Substitutions in a minibinder against odorant-binding protein 2

The target was odorant-binding protein 2 from Microgastrinae.

Target sequence: MKSIIFLGVLLTVLISNKAEAKSVQKRECPFKKPFEANAPKCMDKISEENMGRMMQGNMDNDEIRCFVGCVFENAGFVKDNKVQMDKVREAVDNFVDDYKYSKEVGDQVYGVVSDCAPQAEKGANNCEVSSNLLICFKTNNKFT

Starting binder sequence: PSALEQLISLMHDMLFNKKPPDPEFFRLFLEIIKATENGDYETAGRLEVELEAAKAEEERAAQ

Predicted complex (target, then binder):
Amino acid sequence: MKSIIFLGVLLTVLISNKAEAKSVQKRECPFKKPFEANAPKCMDKISEENMGRMMQGNMDNDEIRCFVGCVFENAGFVKDNKVQMDKVREAVDNFVDDYKYSKEVGDQVYGVVSDCAPQAEKGANNCEVSSNLLICFKTNNKFT
Amino acid sequence: PSALEQLISLMHDMLFNKKPPDPEFFRLFLEIIKATENGDYETAGRLEVELEAAKAEEERAAQ
């Protein structure tokens, strides 16, 4: 009963959102597909309340930082307080292929992550390293 | 894509986008899921109408 009604509502919303999201979505990033693939594994690490705070731009909470950390760890981007630049290159290359970007744009995006990695790695743990990397990338990526 | 997939896609856009989408869509979507799971289909239906109206208004304003 609830599953059938819930599915019907979700299908209606999905069809509308898919069409309208494509017309409104302005930005892509190399982390999108890896995030989508790995975030489900990490949803139990964040409360609805803190998810709402994160969506309003609040990164000052350890639970929020560790949610990001869980996603980046599972995607292979952060391990043992270190950014895994080989995994980043792989994600950027896939992104360039998927969205038909030039090699030059891909190299520029990779460069942003490479420039961010040393300061991100000053974090005390994977949660801090990952959230530091996200914040630095968001601030400095001008290319996608 | 499933509802979870759409929610996660929106989470990505909110986190990584310099101009993230309106966070009210995220709140409304979560409230719709929550009402549906609790069996409060009247609230879920009302919120869905509100969500669709908000999307239409944002689409119009974006032109």

All structures and changes in binding described here were predicted by computation, and none was measured.

The starting design served as the first parent, and the first variant made from it carried I33V + K34R in helix 2. Binder I33 had no stable target contact, while K34 formed a salt bridge with target E48. Predicted affinity fell, and the variant could not be placed reliably on the target. Arginine kept the positive charge, but without a trustworthy structure the loss could not be traced to either substitution.

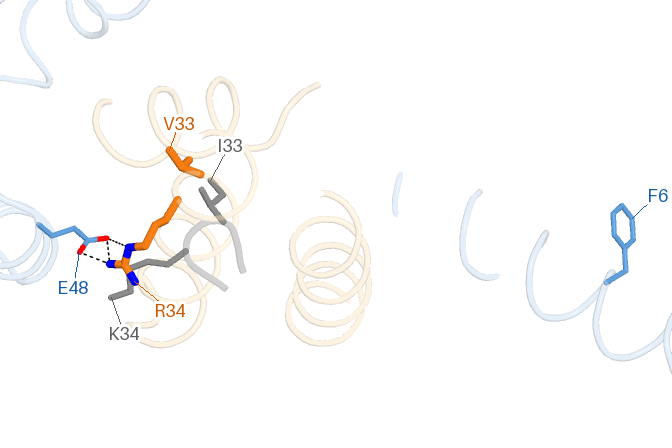
I33V + K34R with target F6 and E48, showing old side chains in gray, new ones in orange and target residues in blue. The close-ups each come from a single predicted structure, whose polar contacts are dashed; the text counts only contacts that most of the models share.

P1N + L7F + Y41H altered the binder's N-terminus, helix 1 and helix 3. Of the old residues, only Y41 consistently touched the target, at I5. The combination was predicted to diminish binding and was dropped. No dependable binding arrangement emerged, so the cause remained unclear.

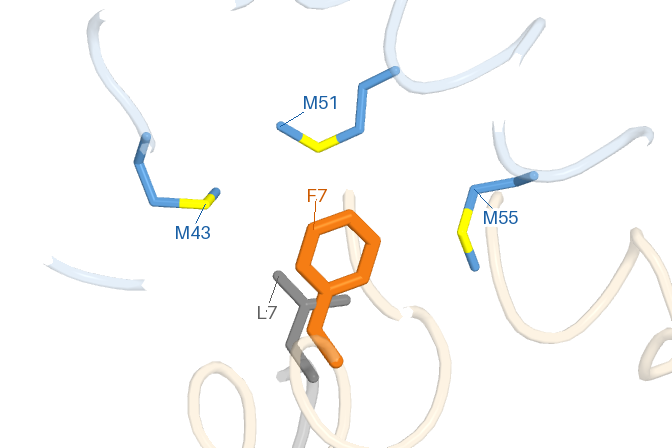
Binder L7F with target M43, M51 and M55.

L10A shortened a helix 1 leucine that had no lasting contact with the target. Predicted affinity rose sharply, and this variant became the parent. The alanine only grazed target M55, but the binder shifted position. Its L15 backbone gained a hydrogen bond to target K138, its N17 left target R27, and its E31 approached the similarly charged target E48. Removing bulk probably let the helix settle into a better overall fit.

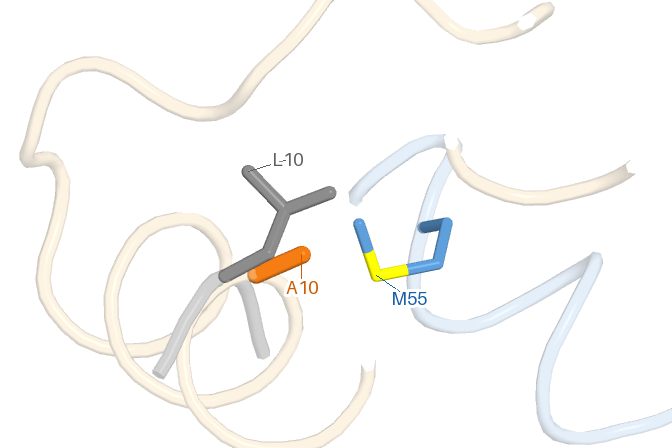
Binder L10A with target M55.

In helix 2, F26L replaced a ring that lay against target M51, G52 and M55. The substitution was expected to hurt binding badly, so F26 stayed. Leucine reached only M55, suggesting that a smaller hydrophobic group could not cover the patch around the glycine as the flat ring had.

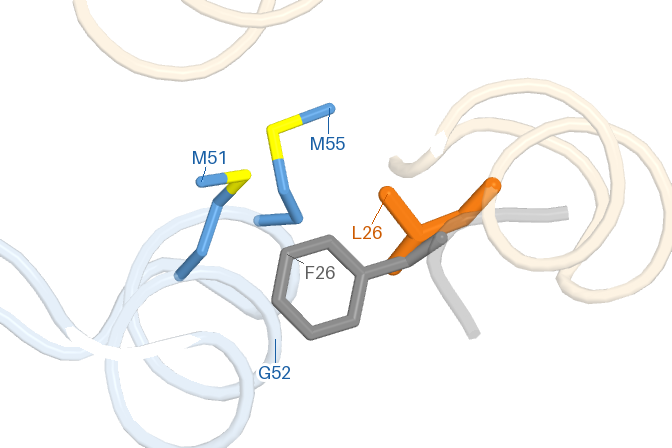
Binder F26L with target M51, G52 and M55.

L15M changed a helix 1 residue nestled among target F35, M54, M59 and V68. Predicted affinity fell steeply, and the parent was kept. Methionine retained the backbone hydrogen bond to target K138 and most neighbors, but traded V68 for L134. Branched leucine may have fitted this hydrophobic pocket better than a more flexible chain did.

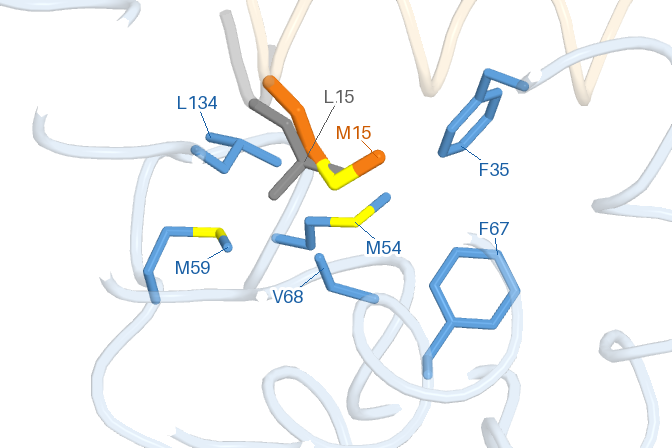
Binder L15M with target F35, M54, M59, F67, V68 and L134.

L4K + P21L changed a residue in helix 1 and another in the following loop, neither in steady contact with the target. The pair was predicted to boost binding greatly and was carried forward. Binder K4 now rested on target M43. Binder L21 packed against target M55, formed a backbone-to-backbone hydrogen bond with it, and made a backbone hydrogen bond to target Q56. Binder I8, M14 and K18 also gained contacts with target M43, G57 and K138, respectively. Proline lacks a backbone NH, so replacing it plausibly helped the loop pair with the target, although neither substitution was tested alone.

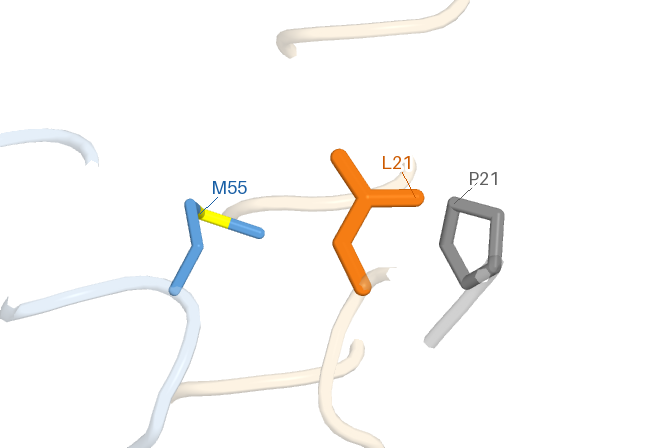
Binder P21L with target M55, with the earlier binder overlaid on the variant's pose.

F26W enlarged the helix 2 ring that covered target M51, G52 and M55. A large fall in predicted affinity followed, and phenylalanine was retained. Tryptophan touched the same residues, but packing changed elsewhere: target M43 met binder M11 instead of K4 and I8, and binder K18 lost target K138. Taken with F26L, this suggested a site closely matched to the size and shape of phenylalanine.

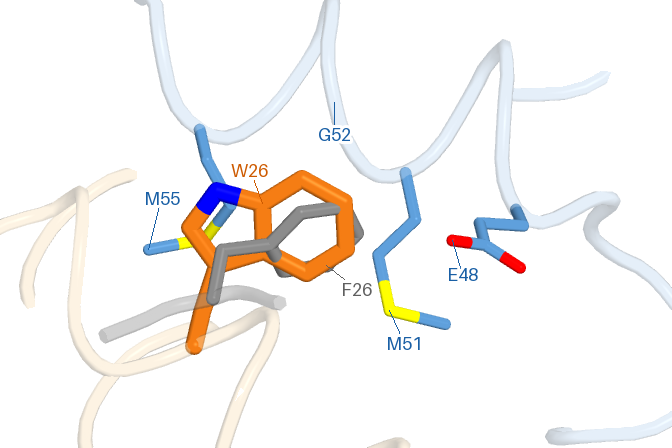
Binder F26W with target E48, M51, G52 and M55.

F25V trimmed the neighboring phenylalanine, which made no persistent target contact. Predicted affinity was essentially unchanged, and the parent stood. Valine also stayed clear of the target, and despite some rearranged contacts elsewhere, the ring appeared dispensable.

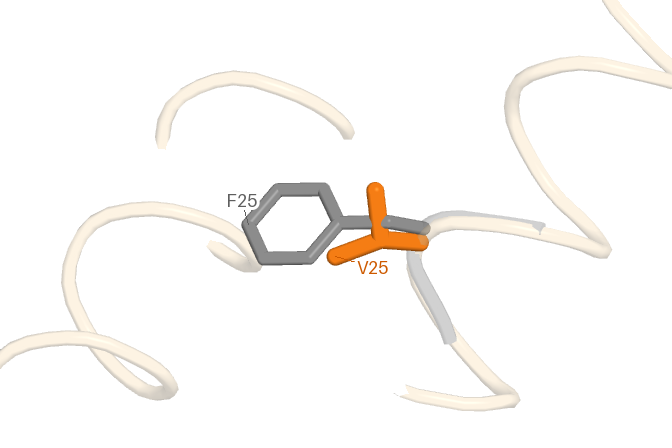
Binder F25V, with no target residue near enough to be drawn.

K18N + F25V + E58A combined that substitution with changes in the loop and helix 3. Binder K18 had leaned on target K138, whereas F25 and E58 had no regular partner on the target. Predicted affinity rose, and all three substitutions entered the parent. N18 kept the contact with target K138 and added a hydrogen bond to it. Removing a positive charge beside that lysine may have helped. F25V alone had made little difference, but a contribution from E58A could not be excluded.

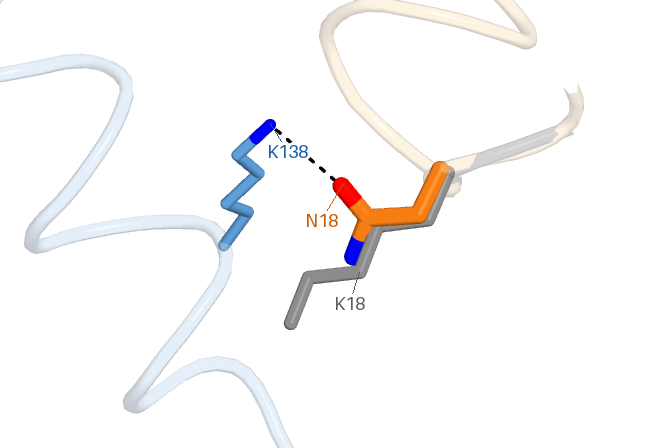
Binder K18N with target K138.

M11Q + F16L + L21K altered helix 1 and the loop. Binder M11 had sat among target F35, M51, M54, M55 and F67, and binder F16 among target C29, F31, F35, F72, L134 and F137. Binder L21 had linked the loop to target M55 and Q56. The set was predicted to diminish binding severely and was discarded. The modelled complex was too uncertain to read contacts from. Making hydrophobic positions polar while removing an aromatic ring was a likely cause, but the effects could not be separated.

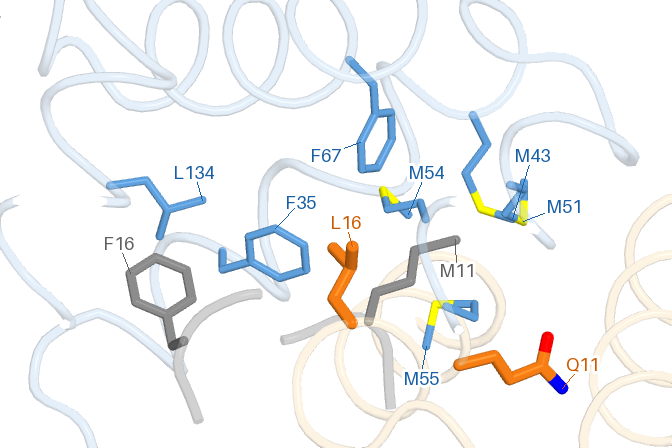
Binder M11Q + F16L, overlaid on the parent's pose, with target F35, M43, M51, M54, M55, F67 and L134.

N18G removed the loop side chain that hydrogen-bonded to target K138. Predicted affinity held about level, and N18 remained in the parent. Glycine scarcely reached K138, and the bond from the binder's L15 backbone to that lysine also disappeared. These bonds therefore seemed to matter little, and any earlier benefit at position 18 more likely came from losing the lysine.

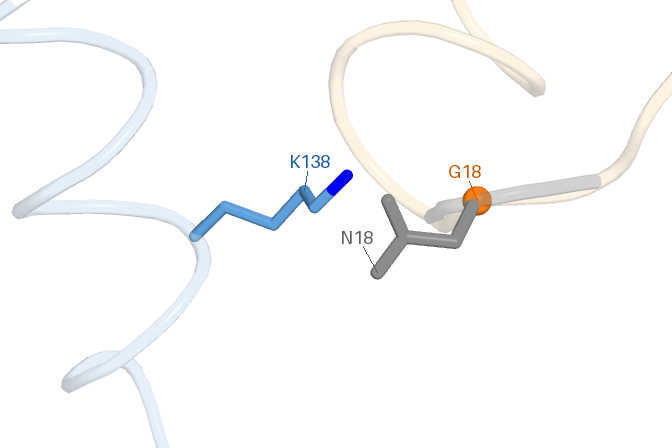
Binder N18G with target K138.

M11Y + H12Y + F16M fell entirely within helix 1. Binder M11 and F16 had occupied the target's methionine-rich and phenylalanine-rich patches, while H12 had touched target C29, K32 and F35. Together the substitutions were expected to hurt binding greatly, and none was kept. Both tyrosines preserved their predecessors' partners, but M16 reached only target L134, F137 and K138. Lost aromatic packing at position 16 offered one explanation, and crowding by the tyrosines another.

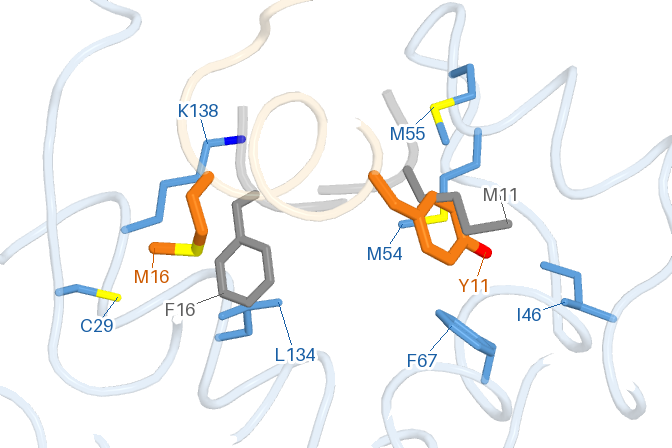
Binder M11Y + F16M with target C29, I46, M54, M55, F67, L134 and K138.

A10I + H12Q + L15F changed the same helix. Binder A10 had brushed target M55, H12 had met target C29, K32 and F35, and L15 had lain against target F35, M54, V68 and L134. Predicted affinity fell far below that of the parent, which was retained. I10 packed against M55 and F15 added target M59, while Q12 gave up C29 and F35 and hydrogen-bonded to target E36. Binder I8 lost target F35 and M43. Extra bulk may have disturbed the seating of the helix, consistent with L10A, though no single substitution could be blamed.

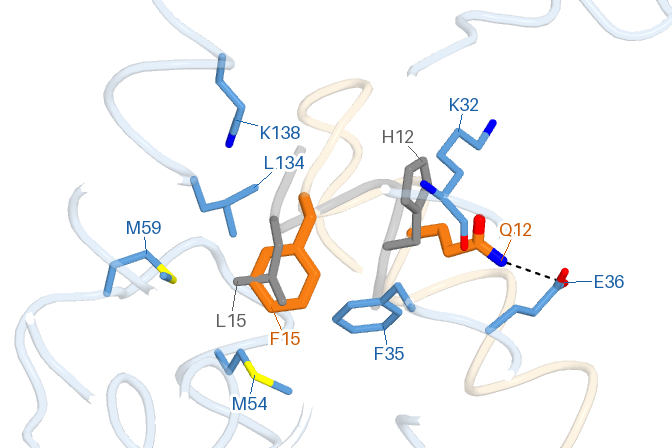
Binder H12Q + L15F with target K32, F35, E36, M54, M59, L134 and K138.

K4T + F26S replaced the helix 1 lysine beside target M43 and the helix 2 ring over target M51, G52 and M55. This pair was predicted to diminish binding substantially and was set aside. T4 made no stable contact, S26 only skimmed M55, and binder K34 lost its salt bridge to target E48. The other variants at position 26 made the missing ring the likelier cause.

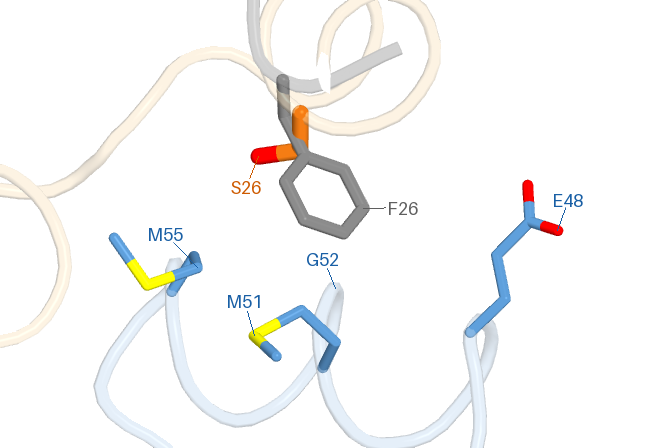
Binder F26S with target E48, M51, G52 and M55.

M14Q put a polar side chain of similar length where helix 1 met target M55 and G57. Predicted affinity hardly moved, so methionine stayed. Glutamine kept the M55 contact but not G57, and binder K4 left target M43. Position 14 apparently did not require a strongly hydrophobic residue.

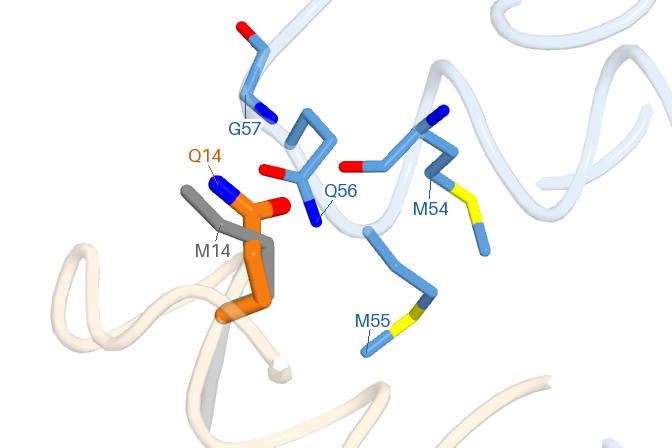
Binder M14Q with target M54, M55, Q56 and G57.

S9K replaced a helix 1 serine that hydrogen-bonded to target K32. No appreciable change in binding was predicted, and the parent was kept. The new lysine lay against target E36 instead, so either the contacts offset each other or neither contributed much.

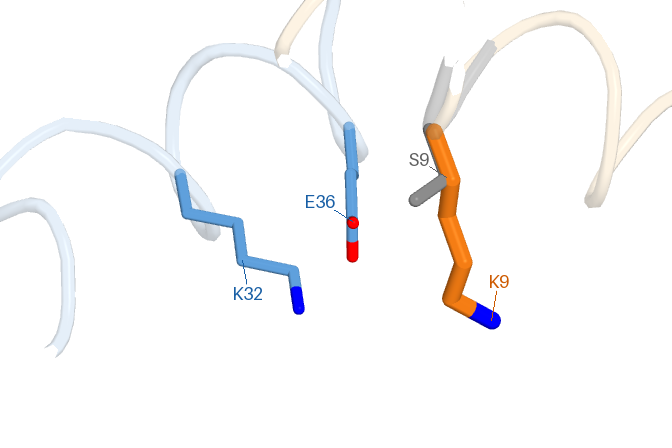
Binder S9K with target K32 and E36.

The best design overall carried L4K + L10A + K18N + P21L + F25V + E58A. Its predicted affinity was far above that of the starting design, and its interface was modelled with confidence.

Final binder sequence: PSAKEQLISAMHDMLFNNKPLDPEVFRLFLEIIKATENGDYETAGRLEVELEAAKAEAERAAQ

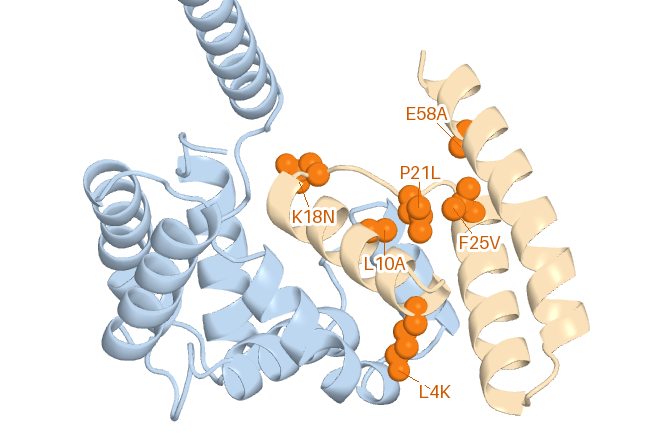
The whole final complex, with the target in pale blue, the binder in pale orange and side chains that differ from the start as orange spheres.

The predictions favored a binder whose helix 1 laid I8, M11, H12, L15 and F16 on the largely hydrophobic surface around target F35. Leucine was preferred to methionine at binder position 15. Methionine at 11, histidine at 12 and phenylalanine at 16 looked worth keeping, although they were changed only in combinations, and I8 was never varied. The predictions also favored a small residue at binder position 10, phenylalanine at 26 over target M51, G52 and M55, and probably a hydrophobic residue with a free backbone NH at 21. An uncharged residue at binder position 18 appeared to suit target K138. Salt bridges from binder D13 to target K32 and from binder K34 to target E48 completed the modelled interface, though neither was tested in isolation.

Binder positions 9, 14 and 25 tolerated the substitutions tried. The predictions argued against shrinking or enlarging F26 and against bulk at position 10, and more tentatively against polar residues at 11 or 21 and the loss of the ring at 16.